# Side-chain replacements in a minibinder against a Bacillales TIR domain-containing protein

The target is a TIR domain-containing protein from Bacillales, and the sequence used here may be a single domain of it.

Target sequence: MENIILDKINKNNRNQIKYYRTLETASEIALNITALANAGGGFIVFGVKDNYTYLEIKGIGIDYNAKKILNELQLYCDKNIYKVSLYNEKRKMLIAIEVKGLKRKTLFNGRKYIMDQNMQPVIIKEKIFISHSSKDKKYGEALVKLLRGLGLQRNQIIFTSDDDYGIPLDMNIFEYLKAQINEGAYMIYLLSNNYYDSVACLNEMGAAWVVQNDYTVIGIPDFSFDNPKFSSGAIDPRRIGFTLDNKKRLVEFKNKILDRFQLQVDEADWNRILDEHIVSL

The binder is a helical minibinder of 94 residues.

Starting sequence: SMTKNDVNKFITYLYSAGNIQETLAQIMKKAYEAIDQGQDEAALELLQVALNLAFYGEIQNKREIFEEALAGIKKVDPENYDEYKKDVDEYLAQ

This is the structural model for those sequences.
């Protein structure tokens, strides 16, 4: 560990490593630990001054305040995702925090953070993946309108039948969809006979089943949940689904999405959107 | 013999396990054991940490601790002893 950190310092390297001249509050440090863990892990090093063209080891004092801050980190994040070490480098003490990379992202104060390319914590906005047959595009578009009405942004909705909600430019579609499922995207299974005839849809359902993504089952208006393919598939048939024209269940769905994605909506605006949705089906 | 990595692990453990006064005492004891065993590089590393704790920590009897650390440094790093002594003298003059 020490050799890795010293090599990065000597090479002016800021990739997956964040440098501080002095300690920060335990809460600030824990935010950075969590964001770095969600970004594949790395290091946070105290006692290093950034002179832009080079990094200078200045050292840090080891005192009660330092010990208190480091002991308090576990109040804000899981103590198993980081390891604190002390290094003496030519009379200058460094405090280093090694951060473990996590497969499933963890929370800081109820929010998911990730380190950006400037080593700054930013909020991850979670995504919804609408698993649907292209033959059911009009029903998928109706669902997208409902989700946009709840406050979800275009870049939070994966709906591959519409290029505006599809894959970022220059990305392989299959790798992108696998990555989104693996990162825990919220699944909406838009079920129909067309759905079960689609190899891609069944692959998506199976992948999300293995990862254990949270989900909602929505049938197109004519779909029957007595369909044997539903009861024999990867979806637990005891988990209640509803059809896209079920106004009462859509209110329940709205509340679930608002809570899950930490959104708020004007109820009068939602009621107008819901009424338009029902008329347009 | 203790490598630099072994010294850093020892310091990390002591800092985690005890209070700063106890940590300094154990580091000083280990430094003089290393001197007696001819492990000058490990001893110097430990003495440098003892100075850091004395400079920045709430440590009782700092003057006696500085004198003990400087005596050890004179044995294992005589070429740089005066630099360490200057730093200590400047601190104590405040």
């Amino acid at each position: 560990m020490e050799n890795i950190i010293l090599d990065k310092i000597n090479k002016n390297n800021r990739n997956q490593i964040k440098y501080y001249r002095t300690l920060e509050t335990a809460s600030e440090i824990a935010l950075n630990i969590t964001a770095l863990a969600n970004a594949g892990g790395g290091f946070i090093v105290f006692g290093v001054k950034d002179n832009y063209t080079y990094l200078e080891i200045k050292g840090i004092g080891i005192d009660y305040n330092a010990k208190k801050i480091l002991n308090e980190l576990q109040l804000y994040c899981d103590k198993n995702i980081y390891k604190v070490s002390l290094y003496n480098e030519k009379r200058k003490m460094l405090i280093a925090i090694e951060v473990k990379g996590l497969k499933r992202k963890t929370l800081f104060n109820g929010r998911k953070y990730i380190m950006d390319q400037n080593m700054q914590p930013v909020i991850i906005k979670e995504k919804i993946f609408i698993s649907h047959s292209s033959k059911d595009k009009k029903y998928g578009e109706a669902l997208v309108k409902l989700l946009r009405g709840l406050g979800l942004q275009r870049n939070q909705i994966i709906f591959t039948s519409d290029d505006d909600y599809g894959i970022p430019l220059d990305m392989n579609i299959f790798e992108y969809l696998k990555a989104q499922i693996n990162e825990g995207a919220y699944m909406i299974y838009l079920l129909s006979n067309n759905y079960y005839d689609s190899v891609a849809c069944l692959n998506e359902m199976g992948a999300a089943w293995v990862v254990q993504n949270d989900y909602t089952v929505i049938g197109i208006p004519d779909f029957s949940f007595d369909n044997p393919k539903f009861s024999s598939g990867a979806i637990d048939p005891r988990r209640i689904g509803f059809t896209l024209d079920n106004k009462k269940r859509l209110v329940e769905f709205k509340n679930k999405i608002l809570d899950r994605f930490q959104l708020q909506v004007d109820e009068a605006d939602w009621n107008r959107i819901l009424d338009e949705h029902i008329v347009s089906l | 013999s203790m490598t630099k990595n072994d010294v850093n692990k020892f310091i990390t453990y002591l800092y985690s396990a005890g209070n700063i006064q106890e940590t300094l005492a154990q580091i000083m004891k280990k430094a003089y054991e290393a001197i007696d065993q001819g492990q000058d590089e490990a001893a110097l590393e430990l003495l440098q940490v003892a100075l850091n704790l004395a400079f920045y920590g709430e440590i009782q009897n700092k003057r006696e601790i500085f004198e003990e650390a400087l005596a050890g440094i004179k044995k294992v790093d005589p070429e740089n002893y005066d630099e360490y002594k200057k730093d200590v003298d400047e601190y104590l003059a405040q």

The site spans two main stretches of the target. One runs from a loop (I60 to D63) into a helix bearing Y64, A66, K67, L70 and N71. The other is a strand (V84 to E89), followed by the loop residues K90 and R91 and the strand residue M93. The target's E2 joins in from a helix at the N-terminus. The binder meets this surface chiefly with helices 1 and 3.

All structures and binding effects described here are predicted by computation, and none has been measured. Each step modifies the parent sequence, meaning the best design so far, and is judged against it.

## Step 1: I20L

The replacement I20L, in the binder's helix 2, is predicted to be helpful. Isoleucine rests against the target's D63 and Y64, and leucine keeps the same partners. Elsewhere, binder K4 stops packing against target E2 but retains its salt bridge.

The contacts alone do not explain the gain. Leucine branches farther from the backbone and generally suits a helix better, which may help it settle here. L20 enters the parent sequence.

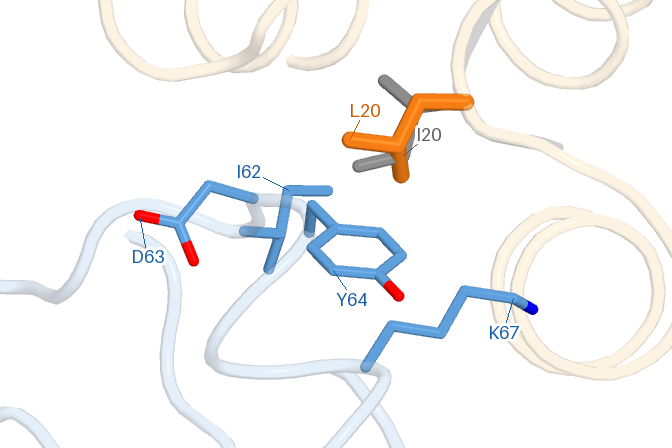
I20L near target I62, D63, Y64 and K67, with the old side chain in gray, the new one in orange and the target's residues in blue. Dashes in these pictures mark polar contacts in a single prediction; the text counts only contacts that most of the models share.

## Step 2: N8K

In helix 1, N8K is predicted to be very harmful. The binder's asparagine hydrogen-bonds to target E2 and the backbone of N88 while lying against Y87. With lysine, the binder cannot be placed reliably on the target.

A positive charge might seem a good match for target E2. However, the short amide can both donate and accept hydrogen bonds, whereas lysine only donates and probably reaches too far. N8 stays.

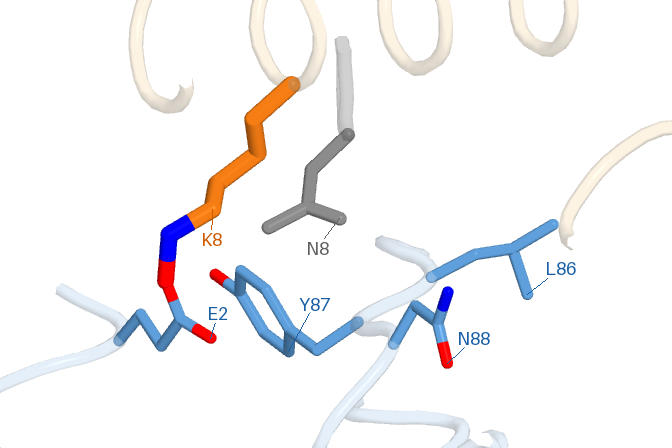
N8K with target E2, L86, Y87 and N88.

## Step 3: E45R and N52M

Together, E45R and N52M in helix 3 are predicted to be severely harmful. In the parent sequence, E45 hydrogen-bonds to target N88, while N52 bonds to the backbone of target I60 and I62 and touches M93. The variant yields no dependable model of the complex.

Methionine cannot reproduce the amide's bonds to the target loop, and arginine may be repelled by the target's K90 and R91. Either replacement or both could be responsible, and neither is kept.

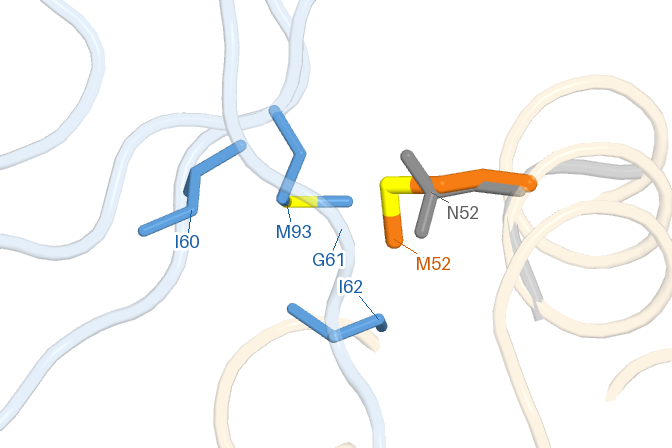
N52M, overlaid on the parent's pose, with target I60, G61, I62 and M93.

## Step 4: K4D and Q48E

The prediction for K4D in helix 1 with Q48E in helix 3 is a strongly harmful effect. Binder K4 forms salt bridges with target E2 and E89, and binder Q48 hydrogen-bonds to target N88 and leans on R91. How the variant would sit on the target is uncertain.

Aspartate at position 4 would face acidic partners, making repulsion a plausible cause. Glutamate at 48 also gives up the amide's ability to donate a hydrogen bond. The effects cannot be separated, and the parent sequence stands.

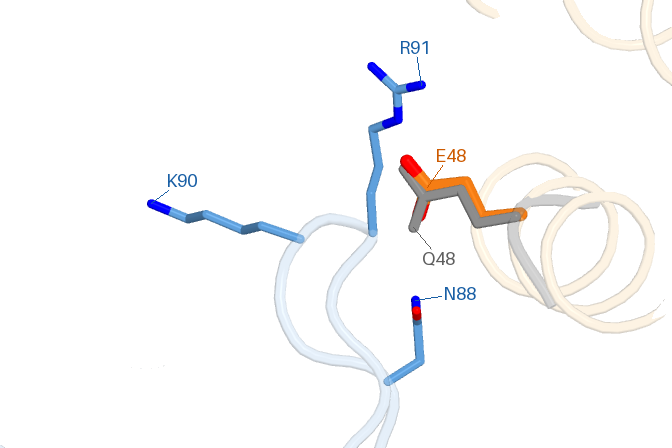
Q48E, superimposed on the parent's pose, with target N88, K90 and R91.

## Step 5: G18L and N19P

G18L and N19P, in the loop between the binder's helices 1 and 2, are predicted to be helpful as a pair. Position 18 hydrogen-bonds to target K67 through its own backbone both before and after. Binder N19 has no consistent target contact, and P19 only grazes K67.

With so little change in contacts, the benefit may lie in the loop itself. Removing a glycine and adding a proline both restrict backbone motion and could hold the loop in a suitable shape. Neither can be credited alone, and both carry forward.

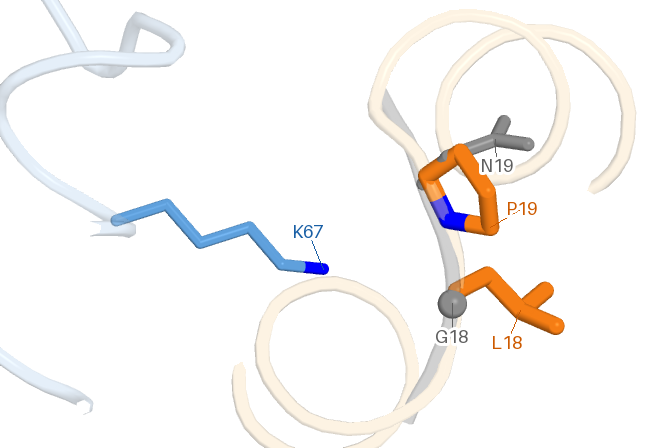
G18L and N19P beside target K67.

## Step 6: T12D and P19N

Combining T12D in helix 1 with the loop reversion P19N is predicted to be highly harmful. Binder T12 hydrogen-bonds to the backbone of target L86, while P19 makes only glancing contact with target K67. No trustworthy binding arrangement emerges for the variant.

Aspartate would put a charge against the target strand and lacks threonine's hydroxyl. That seems the likelier cause, since earlier designs dock with N19, but this step does not isolate it. T12 and P19 remain.

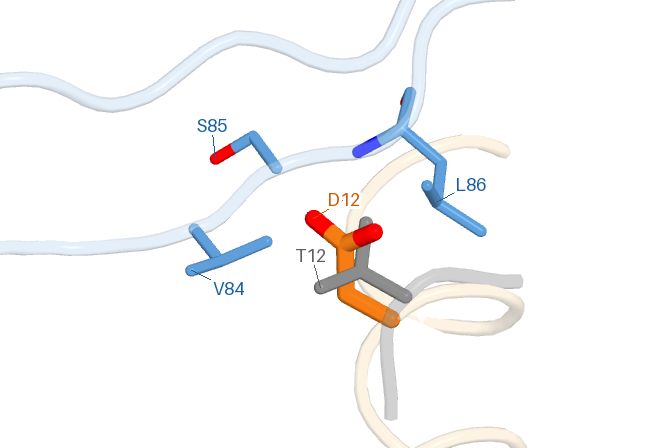
T12D, placed on the parent's pose, with target V84, S85 and L86.

## Step 7: D87Q

D87Q, in helix 5, is predicted to be harmful. The binder's aspartate forms a salt bridge with target R91, whereas glutamine finds no lasting partner. Binder Y84 gains a hydrogen bond to R91, and binder N52 loses its contact with target M93.

The new hydrogen bond apparently does not make up for the lost charge pair, which suggests that this arginine is best met by an acid. The parent sequence keeps D87.

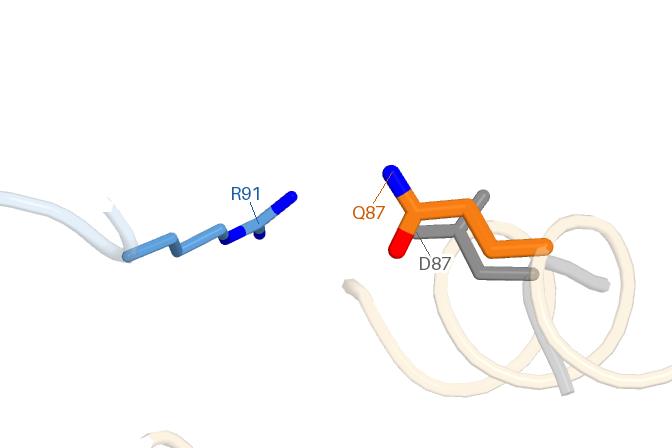
D87Q next to target R91.

## Step 8: E45M

The helix 3 replacement E45M is predicted to be harmless, leaving the design about level with its parent. Glutamate's side chain hydrogen-bonds to target N88, and methionine bonds to the same residue through the binder's backbone. Binder K4 loses its hydrogen bond to the N88 backbone.

The acid at position 45 therefore looks dispensable. With no clear gain, the replacement is not adopted.

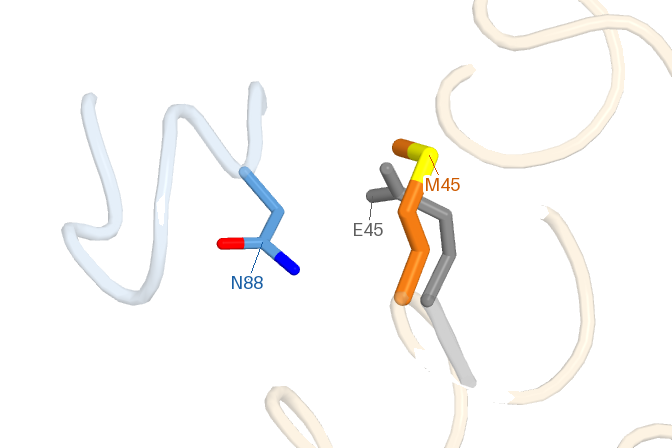
E45M alongside target N88.

## Step 9: S16G

In helix 1, S16G is predicted to be neutral. The binder's serine only brushes target K67, and the same is true of glycine. The hydroxyl seems to add little to the interface, so its removal costs little. The parent sequence is unchanged.

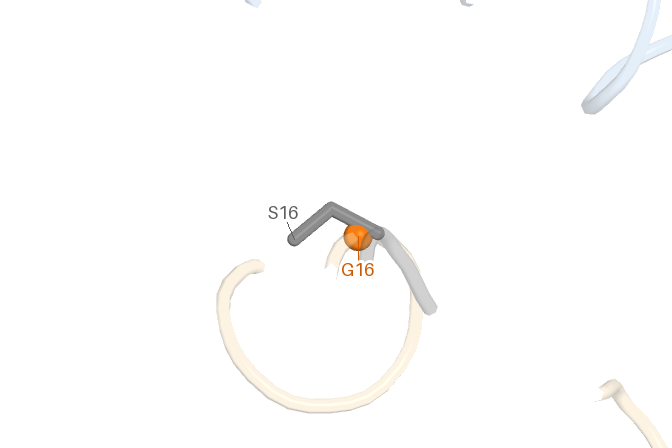
S16G, with no target residue close enough to be drawn.

## Step 10: T12V

A very harmful effect is predicted for T12V in helix 1. Threonine's hydrogen bond to the backbone of target L86 disappears, and valine instead sits against target V84 and L86.

Other contacts shift too. Binder K4 loses its salt bridge with target E89 and its bond to the N88 backbone, and binder N8 trades its bond to target E2 for one to the L86 backbone. Binder Q48 and N52 gain packing against target N88 and I62, respectively.

Valine has nearly threonine's shape, with a methyl in place of the hydroxyl. The result thus suggests that the hydroxyl aligns helix 1 on the target strand in a way that extra packing cannot. This also fits step 6, and T12 is retained.

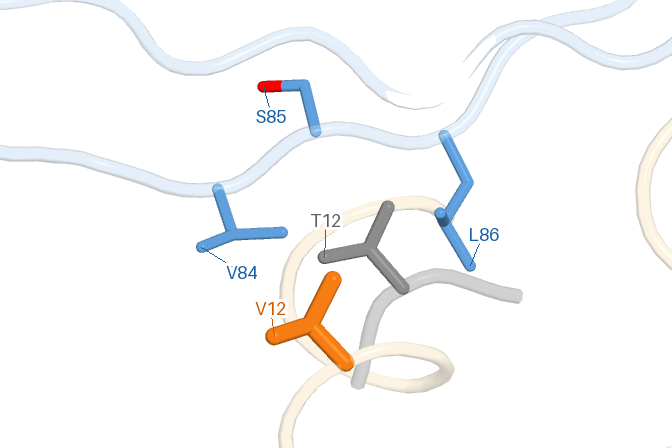
T12V against target V84, S85 and L86.

## Step 11: L20R

L20R in helix 2 is predicted to be severely harmful. The binder's leucine lies against target D63 and Y64, and with arginine the modelling settles on no convincing complex.

Although target D63 offers an opposite charge, the position seems to need a compact nonpolar group such as leucine or isoleucine. Arginine may be too long, or may be repelled by the target's nearby K67. L20 stays.

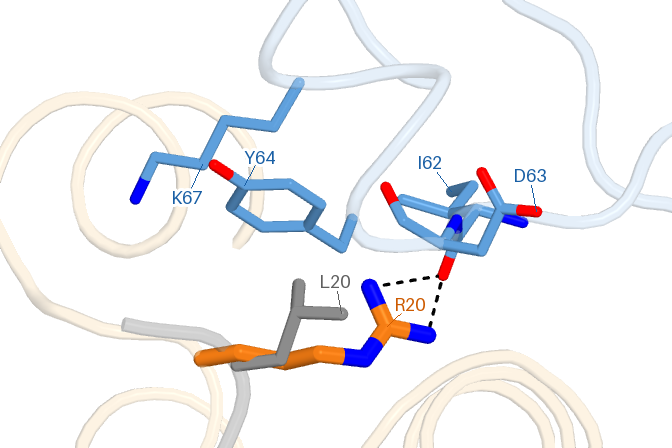
L20R among target I62, D63, Y64 and K67.

## Step 12: K4S and E45Q

Made together, K4S and E45Q are predicted to be harmful. Binder K4 pairs with target E2 and E89 and bonds to the N88 backbone, whereas serine hardly reaches E2. At position 45, the hydrogen bond to target N88 gives way to simple packing. Target M93 gains contact with binder I11 and loses it with N52.

Because position 45 tolerates the uncharged methionine, the missing lysine salt bridges are the more probable cause, though K4S is not tested alone. Both replacements are dropped.

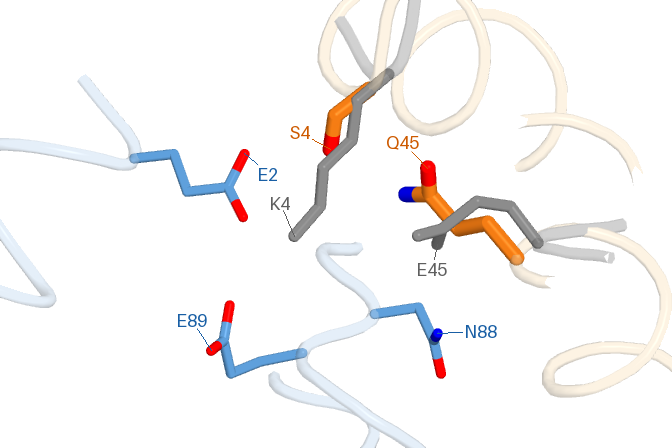
K4S and E45Q with target E2, N88 and E89.

## Step 13: S16F

S16F in helix 1 is predicted to be helpful. Where serine merely skims target K67, phenylalanine reaches L70 on the target's helix and V84 on its strand. Binder V49 loses contact with target M93.

The ring probably covers a nonpolar patch that serine and glycine are both too small to reach, which would also explain why those two fare alike. F16 joins the parent sequence.

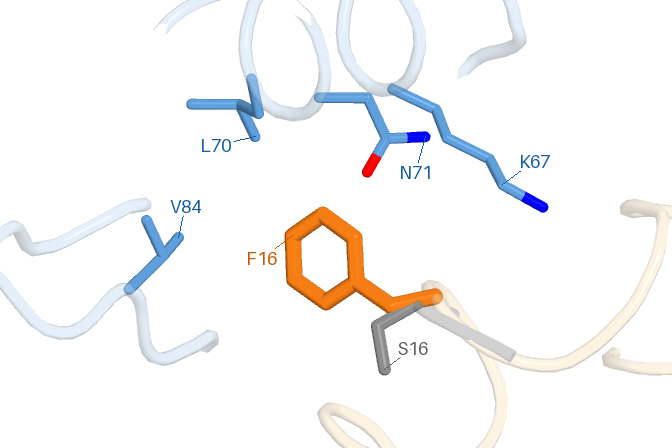
S16F with target K67, L70, N71 and V84.

## Step 14: Y15F

Y15F, also in helix 1, is predicted to be harmless, with no clear change either way. The binder's tyrosine nestles against target I62, K67 and L86, and its hydroxyl bonds to the backbone of D63 and K67. Phenylalanine loses the hydroxyl's bonds but keeps the packing and the bond from its own backbone to K67. It also touches target L70, and binder V49 regains target M93.

The ring appears to do most of the work, or else the added packing offsets the lost bonds. Y15 is kept.

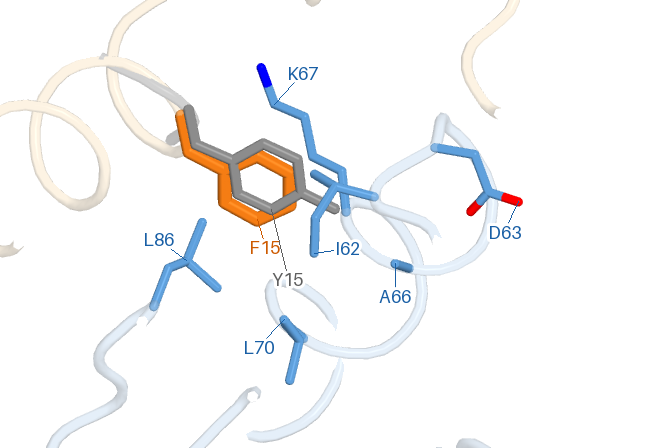
Y15F amid target I62, D63, A66, K67, L70 and L86.

## Step 15: E45K

In helix 3, E45K is predicted to be harmful. As with methionine, the side-chain hydrogen bond to target N88 gives way to one from the binder's backbone. Binder K4 and N8 lose their bonds to the N88 backbone, and Q48 loses its bond to the backbone of target R91. Binder K4 and V49 gain packing against target E2 and M93, respectively.

Since methionine is tolerated, losing the acid is unlikely to be the whole cause. A positive charge near the target's K90 and R91 may disturb the surrounding hydrogen bonds, a reading also consistent with the E45R variant. E45 remains.

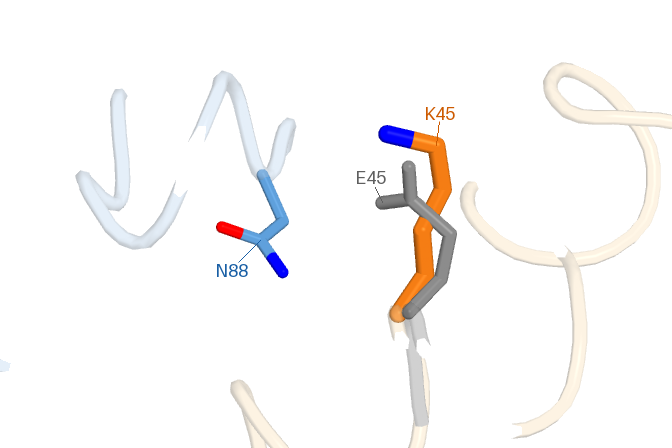
E45K beside target N88.

## The design with S16F, G18L, N19P and I20L

The best design overall comes from step 13, and it is predicted to be far better than the starting sequence.

Final sequence: SMTKNDVNKFITYLYFALPLQETLAQIMKKAYEAIDQGQDEAALELLQVALNLAFYGEIQNKREIFEEALAGIKKVDPENYDEYKKDVDEYLAQ

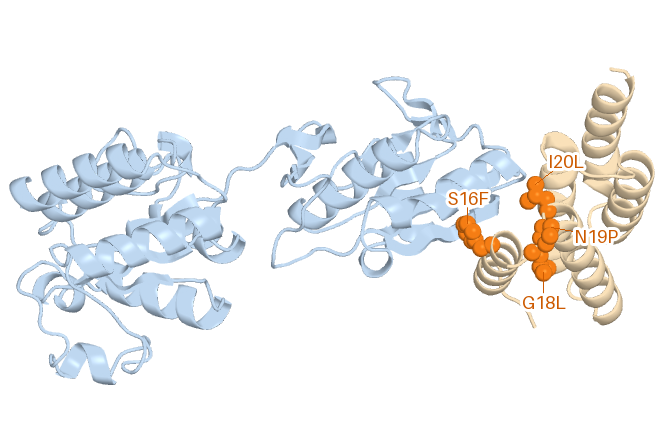
The whole final complex, with the target in pale blue, the binder in pale orange and the side chains changed by S16F, G18L, N19P and I20L as orange spheres.

## What this target wants from a binder

Along the target strand, the predictions favor short, uncharged hydrogen-bonding side chains: binder T12 for the backbone of target L86, and binder N8 for target E2 and the N88 backbone. They also favor complementary charges, with binder K4 facing target E2 and E89 and binder D87 facing target R91. The binder's amides Q48 and N52 add further hydrogen bonds, although they, like K4, are varied only in paired replacements.

Around the target's helix, nonpolar packing is preferred. This means an aromatic ring at binder position 15, phenylalanine at 16 to reach target L70 and V84, and leucine at 20 against target D63 and Y64. The binder's connecting loop does better with L18 and P19 together.

The predictions argue against lysine at binder positions 8 and 45, arginine at 20, and removal of the hydroxyl at 12 or the acid at 87. Losing the positive charge at 4 is probably costly as well. A nearby acid on the target is not reason enough to add a long basic side chain where a small amide or a compact nonpolar residue already fits.